Biochemist: A phenylalanine sits in a loop of this target, a bacterial DUF4920 domain-containing protein, with lysines close by. An 83-residue helical minibinder is modelled against that site.

The target sequence is MKKTMLAILFFVISISYIHAGNGNKYGKEITLKEKTKISSILADPQKYLGKTVLVEGTVVAVCEKRGCWMELASDEKFQKIKIKVKDGEIVFPLEEAGKTALVEGTVYEIKMTKEQAIEAAKHEAEEHGTKFDPASVKGPVTLYQIKGLGAVIK

The starting binder is SRRRREARRAYREFLRYAEQRPQYKDVARDLEYYMEGLGGGWRRQKVRNVINFVENQAQKYRRDRRFVRLARRQIRALRRVLQ

Structure prediction before any mutation:
Amino acid sequence: MKKTMLAILFFVISISYIHAGNGNKYGKEITLKEKTKISSILADPQKYLGKTVLVEGTVVAVCEKRGCWMELASDEKFQKIKIKVKDGEIVFPLEEAGKTALVEGTVYEIKMTKEQAIEAAKHEAEEHGTKFDPASVKGPVTLYQIKGLGAVIK
Amino acid sequence: SRRRREARRAYREFLRYAEQRPQYKDVARDLEYYMEGLGGGWRRQKVRNVINFVENQAQKYRRDRRFVRLARRQIRALRRVLQ
Repeated sequence: MKKTMLAILFFVISISYIHAGNGNKYGKEITLKEKTKISSILADPQKYLGKTVLVEGTVVAVCEKRGCWMELASDEKFQKIKIKVKDGEIVFPLEEAGKTALVEGTVYEIKMTKEQAIEAAKHEAEEHGTKFDPASVKGPVTLYQIKGLGAVIK
Repeated sequence: SRRRREARRAYREFLRYAEQRPQYKDVARDLEYYMEGLGGGWRRQKVRNVINFVENQAQKYRRDRRFVRLARRQIRALRRVLQ
């Protein structure tokens, strides 16, 4: 009786170890084989707009509230791209920050008026605990992000 | 604060070691991004993210004992910031 319960507990621990050894999978299985540099997308985003790409980068931030986005560092210094997923479809745990992500997803744009860009920048400054000067926004802004379809983070 | 200054000192030593070696160019790039991202606020979750990153690098490059020593020194200094 007691020895059988110990075997069940040991089996559960072994299952957890197997999952941790292969990285964590999210969403759909990755189908693309060739990677696209994040820097290439950001340098010429119109070339990739509406295209499905495979990107790789270090996870530098994860949404603290719902885990519905993460940011990947680019292959170039001080560049990043946001991976956004549909609320409730994929959830990125905070523990994925600091790991390397391989993400398949579709490049899209967010076009903002000056007023929308001011509001977005204010919100981002609040999330980061920094000050924001509305005068720093000079006009309309277009951001490029990736709608994440599948990811492996390890 | 003194703990933040100690953590920056540990970071600069580790960064110097990594950026002088081609095999660590991605480590140096990402480490710099993480540390710049702390800004002036050093929010707790951002500090934990740096710790997680450096821990992962120490495990990946565990055969380089100097790399691991420098990484662990930075981790300890960052953990003291969280205390």

Structural biologist: Every structure and every effect on binding here is inferred by computation, not observed.

Biochemist: The first candidate is Tyr33Arg/Phe53Trp. In the binder, Tyr33 on helix 2 lies against the target's Val60, Phe78 and Lys80, and Phe53 on helix 3 against its Thr58. What happens?

Structural biologist: The modelled interaction gets much weaker, and the binder has no reliable placement. Arginine may be unwelcome near Lys80, or tryptophan too bulky at Thr58, but the two changes cannot be separated.

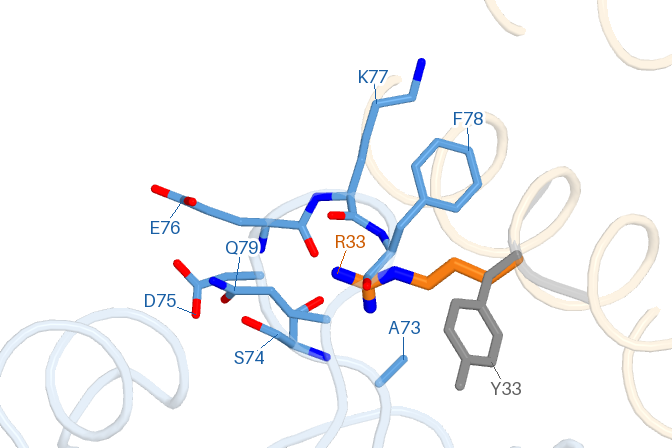
Tyr33Arg is laid onto the parent's pose beside target residues 73 to 79, with the old side chain gray, the new one orange and the target blue. Throughout, dashed lines are the polar contacts of just the one model drawn; the text follows the consensus of the predictions, so the two can differ.

Biochemist: What about Tyr33Phe alone, against the same target Val60, Phe78 and Lys80?

Structural biologist: The modelled interface improves, and this becomes the parent sequence. Phe33 keeps those contacts and adds the target's Gln79. The tyrosine hydroxyl makes no hydrogen bond to the target, so removing it may spare the cost of burying an unpaired polar group.

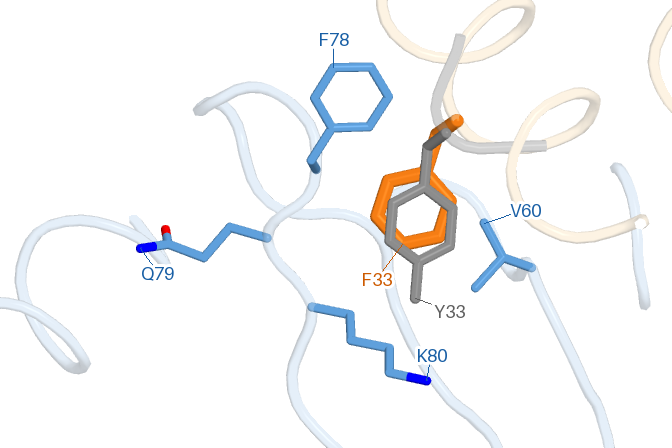
Tyr33Phe is shown with target Val60, Phe78, Gln79 and Lys80.

Biochemist: Next is Asp30Gly/Phe33Asp. Asp30, on helix 2, hydrogen-bonds to target Thr58, and Phe33 has the contacts you just describe.

Structural biologist: This candidate is predicted to bind far worse, and its position on the target is uncertain. Glycine tends to destabilize helices, and aspartate brings a charge to the nonpolar Val60 and Phe78. Either could be responsible.

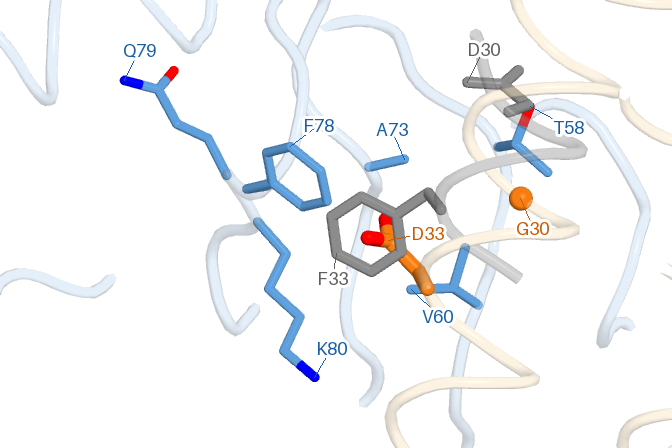
Asp30Gly/Phe33Asp is shown with target Thr58, Val60, Phe78 and Lys80.

Biochemist: And Gly41Gln, in a binder loop, where the glycine has no consistent contact with the target?

Structural biologist: It is about level by the score, so the parent sequence stays. Gln41 reaches target Gly129, while the binder's Arg43 and Lys46 gain hydrogen bonds to the backbone of Glu127 and His128, respectively. These additions at the rim apparently bring little net benefit.

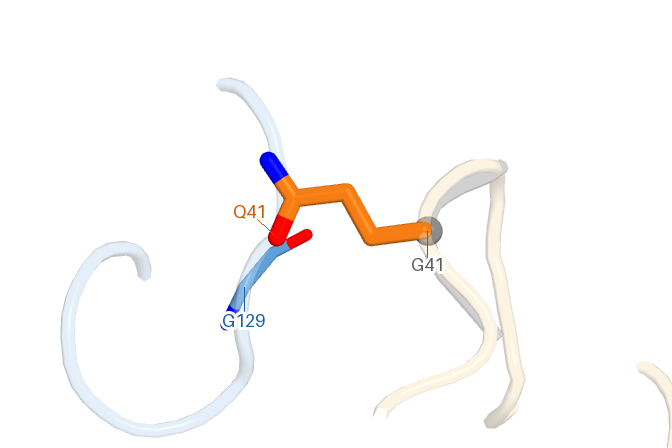
Gly41Gln is shown with target Gly129.

Biochemist: How does Gln74His fare? The binder's Gln74, on helix 4, makes no lasting target contact.

Structural biologist: The modelled interaction is essentially unchanged, and the change is not kept. Histidine also stays clear of the target, which probably explains the indifference.

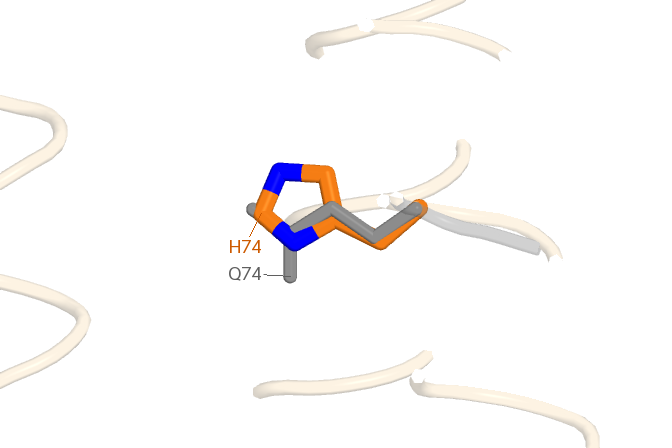
Gln74His is shown with no target residue near enough to draw.

Biochemist: Arg29Tyr replaces a helix 2 arginine that rests against target Asp75 and Lys77.

Structural biologist: The modelled interface deteriorates sharply, leaving no dependable binding arrangement. That target loop carries both Asp75 and Glu76, so a long, flexible, positive side chain plausibly suits it better than a neutral ring.

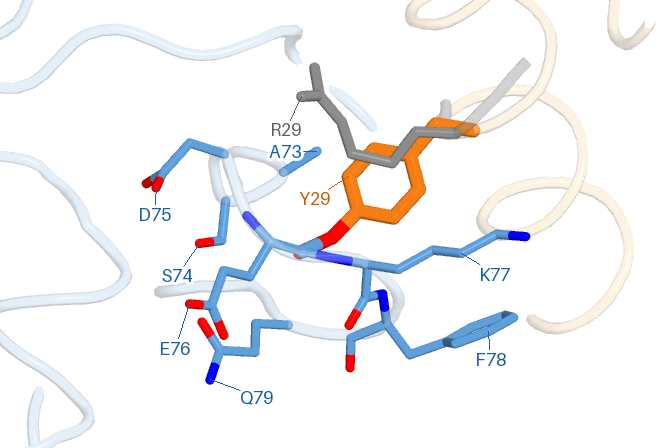
Arg29Tyr is shown with the target stretch from Ala73 to Gln79.

Biochemist: Then Tyr34Trp/Glu36Asp, both on helix 2. Tyr34 lies on target Thr58 and Val60 and hydrogen-bonds to the backbone of Val59 and Gly98. Glu36 leans on target Phe78.

Structural biologist: Predicted binding is far worse, with no convincing placement. Tryptophan lacks the hydroxyl that probably makes those backbone bonds, and aspartate has less reach toward Phe78. Their separate costs are unknown.

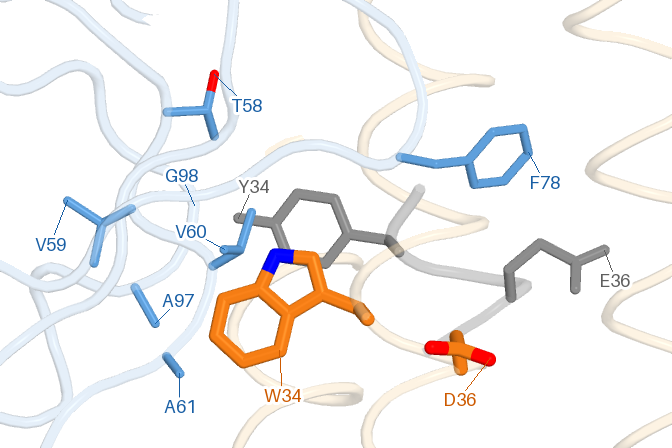
Tyr34Trp/Glu36Asp is shown with target Thr58, Val59, Val60, Phe78 and Gly98.

Biochemist: What of Glu36Lys/Asn49Met? Glu36 again starts against target Phe78, and Asn49, on helix 3, touches target Ala97.

Structural biologist: This candidate is far inferior by the score. Both new residues keep the old partners. The binder's Phe33 loses Gln79, but its Tyr34 gains contact with Gly98 and its Lys46 a hydrogen bond to His128, so the contacts hardly explain the drop. Reversing a charge near the target's Lys77 and Lys80 could contribute, though the methionine might too.

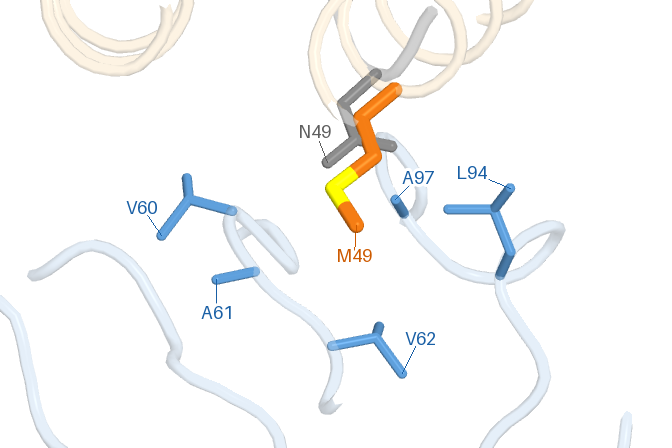
Asn49Met is shown with target Val60, Ala61, Val62, Leu94 and Ala97.

Biochemist: Consider Arg29Gln/Phe33Leu. Arg29 meets target Asp75 and Lys77, while Phe33 meets Val60 and residues 78 to 80.

Structural biologist: The modelled interaction gets much weaker, and no trustworthy complex emerges. Losing the positive charge at 29 may be enough to do that, so the pair says little about leucine itself.

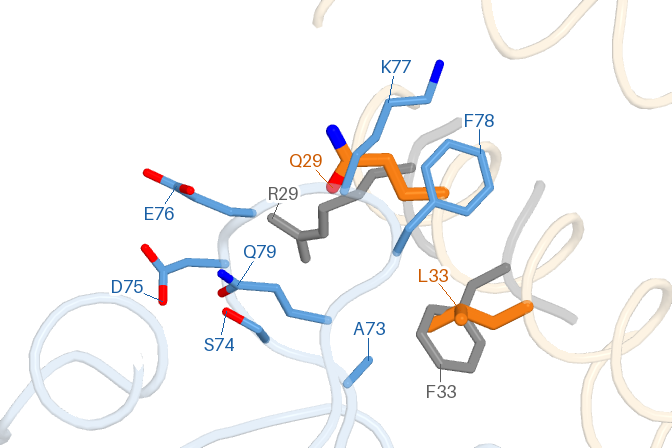
Arg29Gln/Phe33Leu is shown with target residues Ala73 to Gln79, including Asp75 and Phe78.

Biochemist: Now Phe33Thr/Phe53Tyr. Phe33 covers that same patch around target Phe78, and Phe53 lies against target Thr58 and Gly98.

Structural biologist: This one is predicted to bind better and becomes the parent sequence. Thr33 hydrogen-bonds to the backbone of Phe78 while still touching Phe78 and Lys80, and Tyr53 keeps the old ring's partners. Elsewhere in the binder, Arg29 gains contact with Glu76, Glu32 with Lys77, and Tyr34 forms a hydrogen bond to Thr58 as Asp30 loses its own. A smaller residue with a paired hydroxyl may let helix 2 settle more snugly, but neither change can take the credit alone.

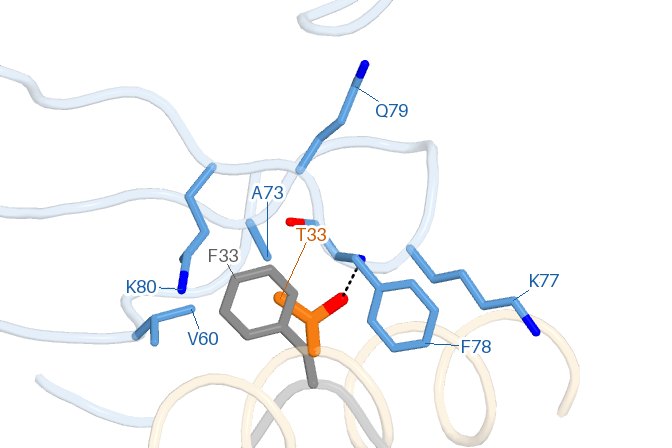
Phe33Thr is shown with target Val60, Lys77, Phe78, Gln79 and Lys80.

Biochemist: What does Arg29Gln do by itself? The binder's arginine now lies along target Asp75, Glu76 and Lys77.

Structural biologist: The modelled interface deteriorates badly, and the binder finds no reliable position. Glutamine is polar and flexible but shorter and neutral. Together with the tyrosine result, that suggests this acidic stretch needs arginine's charge, its reach, or both.

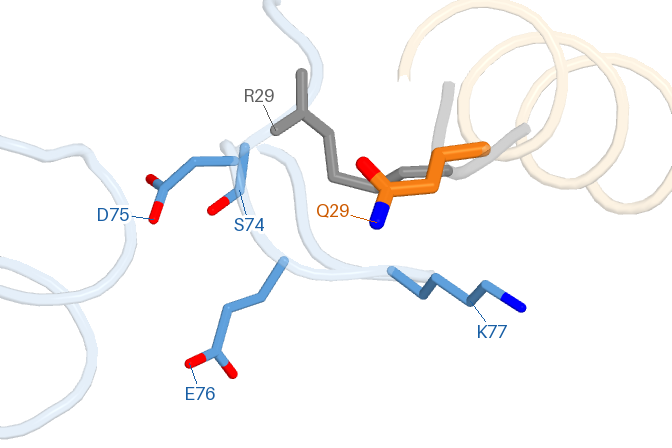
Arg29Gln is shown with target Ser74, Asp75, Glu76 and Lys77.

Biochemist: And Tyr34Arg? The binder's Tyr34 nestles against target residues 58 to 60 and Gly98, hydrogen-bonding to Thr58 and to the backbone of Val59 and Gly98.

Structural biologist: It is far inferior by the score, with no credible placement. Arginine can donate hydrogen bonds, but like tryptophan it probably cannot reproduce the fit of a compact ring tipped with a hydroxyl.

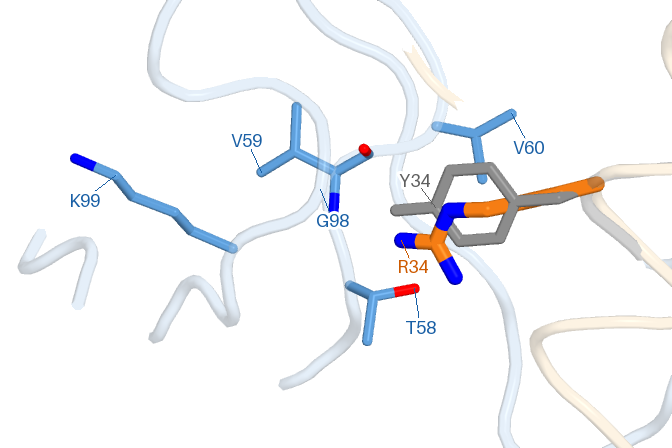
Tyr34Arg is laid onto the parent's pose beside target Thr58, Val59, Val60, Gly98 and Lys99.

Biochemist: Gln45Leu changes a helix 3 residue whose contact is target Glu64.

Structural biologist: The modelled interaction gets far weaker, and the complex becomes uncertain. That one contact does not readily explain so large a loss. A polar amide may simply be a better neighbour for a carboxylate than leucine is.

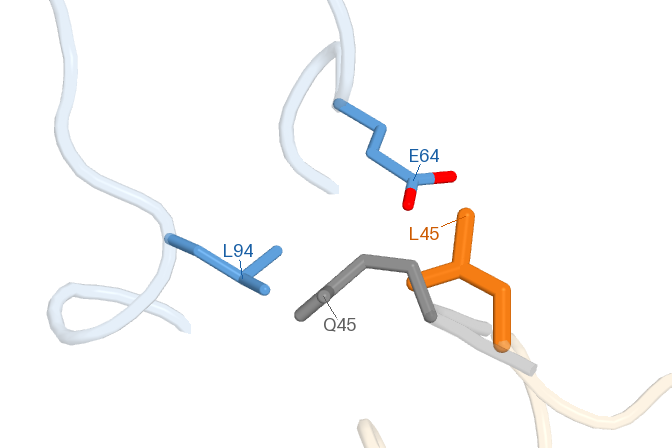
Gln45Leu is shown with target Glu64 and Leu94.

Biochemist: What about Arg43Val? This binder loop arginine touches target Glu127 and Gly129 and hydrogen-bonds to the Glu127 backbone.

Structural biologist: The candidate is predicted to bind much worse. Val43 touches only His128. Further away, the binder's Thr33 no longer rests on Phe78 and Lys80, and the hydrogen bond to Thr58 passes from Tyr34 back to Asp30. Valine's short side chain cannot hydrogen-bond, and losing that anchor may loosen the wider interface.

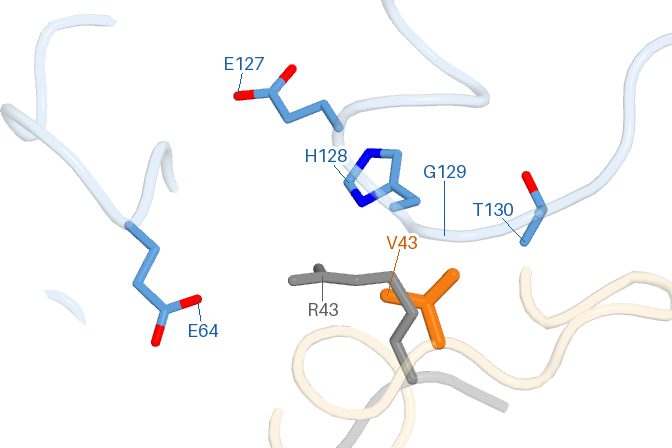
Arg43Val is shown with target Glu64 and residues Glu127 to Thr130.

Biochemist: Take Arg43Ala/Tyr53Glu, with Arg43 starting at target Glu127 and Gly129, and Tyr53 at target Thr58 and Gly98.

Structural biologist: The modelled interface deteriorates greatly, and no placement is dependable. Alanine, like valine, lacks arginine's reach and hydrogen-bond donors, while glutamate trades a ring for a charge. Either may hurt.

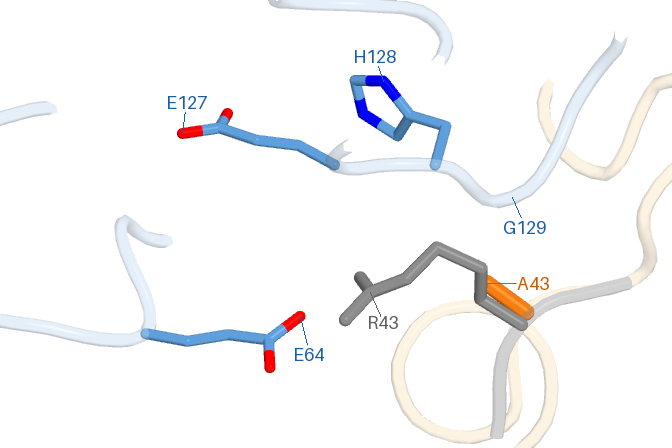
Arg43Ala is laid onto the parent's pose beside target Glu64, Glu127, His128 and Gly129.

Biochemist: And Arg29His/Asn49Phe? Arg29 lies along target residues 75 to 77, while Asn49 touches target Ala97 and hydrogen-bonds to the backbone of Val60.

Structural biologist: Predicted binding is far worse, and the binder shifts on the target. His29 meets Lys77 and Phe78, leaving the acidic pair. Phe49 spreads across Val60, Ala61, Val62, Leu94 and Ala97 without the hydrogen bond. The binder's Asp30, Tyr34 and Asn52 gain contacts, but its Glu32 loses Phe78 and the salt bridge with Lys77. The extra nonpolar contact apparently fails to offset these losses, whichever change causes them.

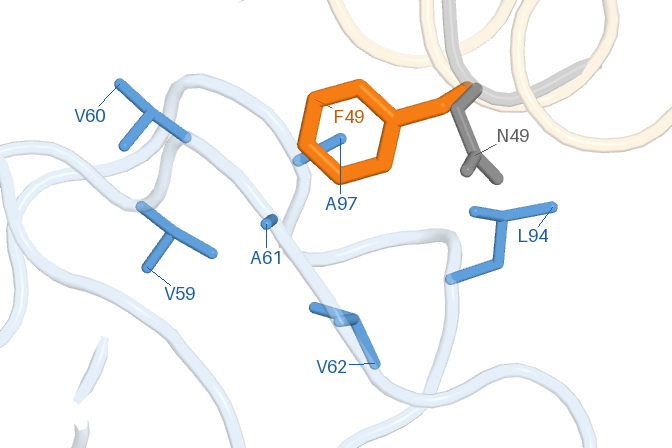
Asn49Phe is shown with the old binder laid onto the new pose, beside target Val60, Ala61, Val62, Leu94 and Ala97.

Biochemist: Which design comes out best overall?

Structural biologist: The one carrying Tyr33Thr/Phe53Tyr relative to the start, reached by way of Phe33. It is predicted to bind far better than the starting binder, and its interface is modelled with confidence.

Its sequence is SRRRREARRAYREFLRYAEQRPQYKDVARDLETYMEGLGGGWRRQKVRNVINYVENQAQKYRRDRRFVRLARRQIRALRRVLQ

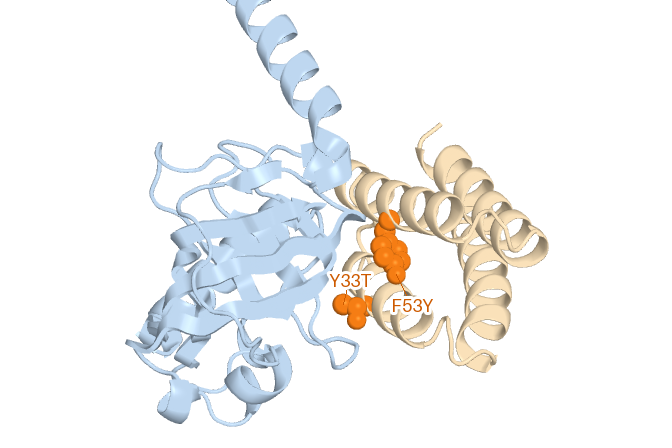
The whole final complex is shown with the target pale blue, the binder pale orange and the side chains that differ from the start as orange spheres.

Biochemist: So what does this target want from a binder?

Structural biologist: On helix 2, the predictions favor arginine at 29 beside the target's Asp75 and Glu76, and tyrosine at 34 to hydrogen-bond with Thr58 and the backbone of Val59 and Gly98. Glutamates at 32 and 36 flank the target's Phe78 and form salt bridges with Lys77 and Lys80. Position 33 need not be aromatic: phenylalanine beats tyrosine, and threonine, bonded to the Phe78 backbone, does better still when accompanied by Tyr53.

In the binder's loop, they favor arginine at 43, reaching the target's Glu127 backbone. On helix 3, they favor glutamine at 45 beside Glu64, and the best design has a ring at 53 over Thr58 and Gly98. Its Lys46, Asn49 and Asn56 hydrogen-bond to His128, the Val60 backbone and the Gly98 backbone, respectively, though none is changed alone.

The predictions argue most directly against neutral replacements for Arg29 or Arg43, arginine at 34 and leucine at 45. Charges at 33 or 53, lysine at 36 and large nonpolar residues at 49 are also suspect, but appear only in paired changes. What they favor is well-matched charges and hydrogen bonds to the target's backbone, rather than simply more contact.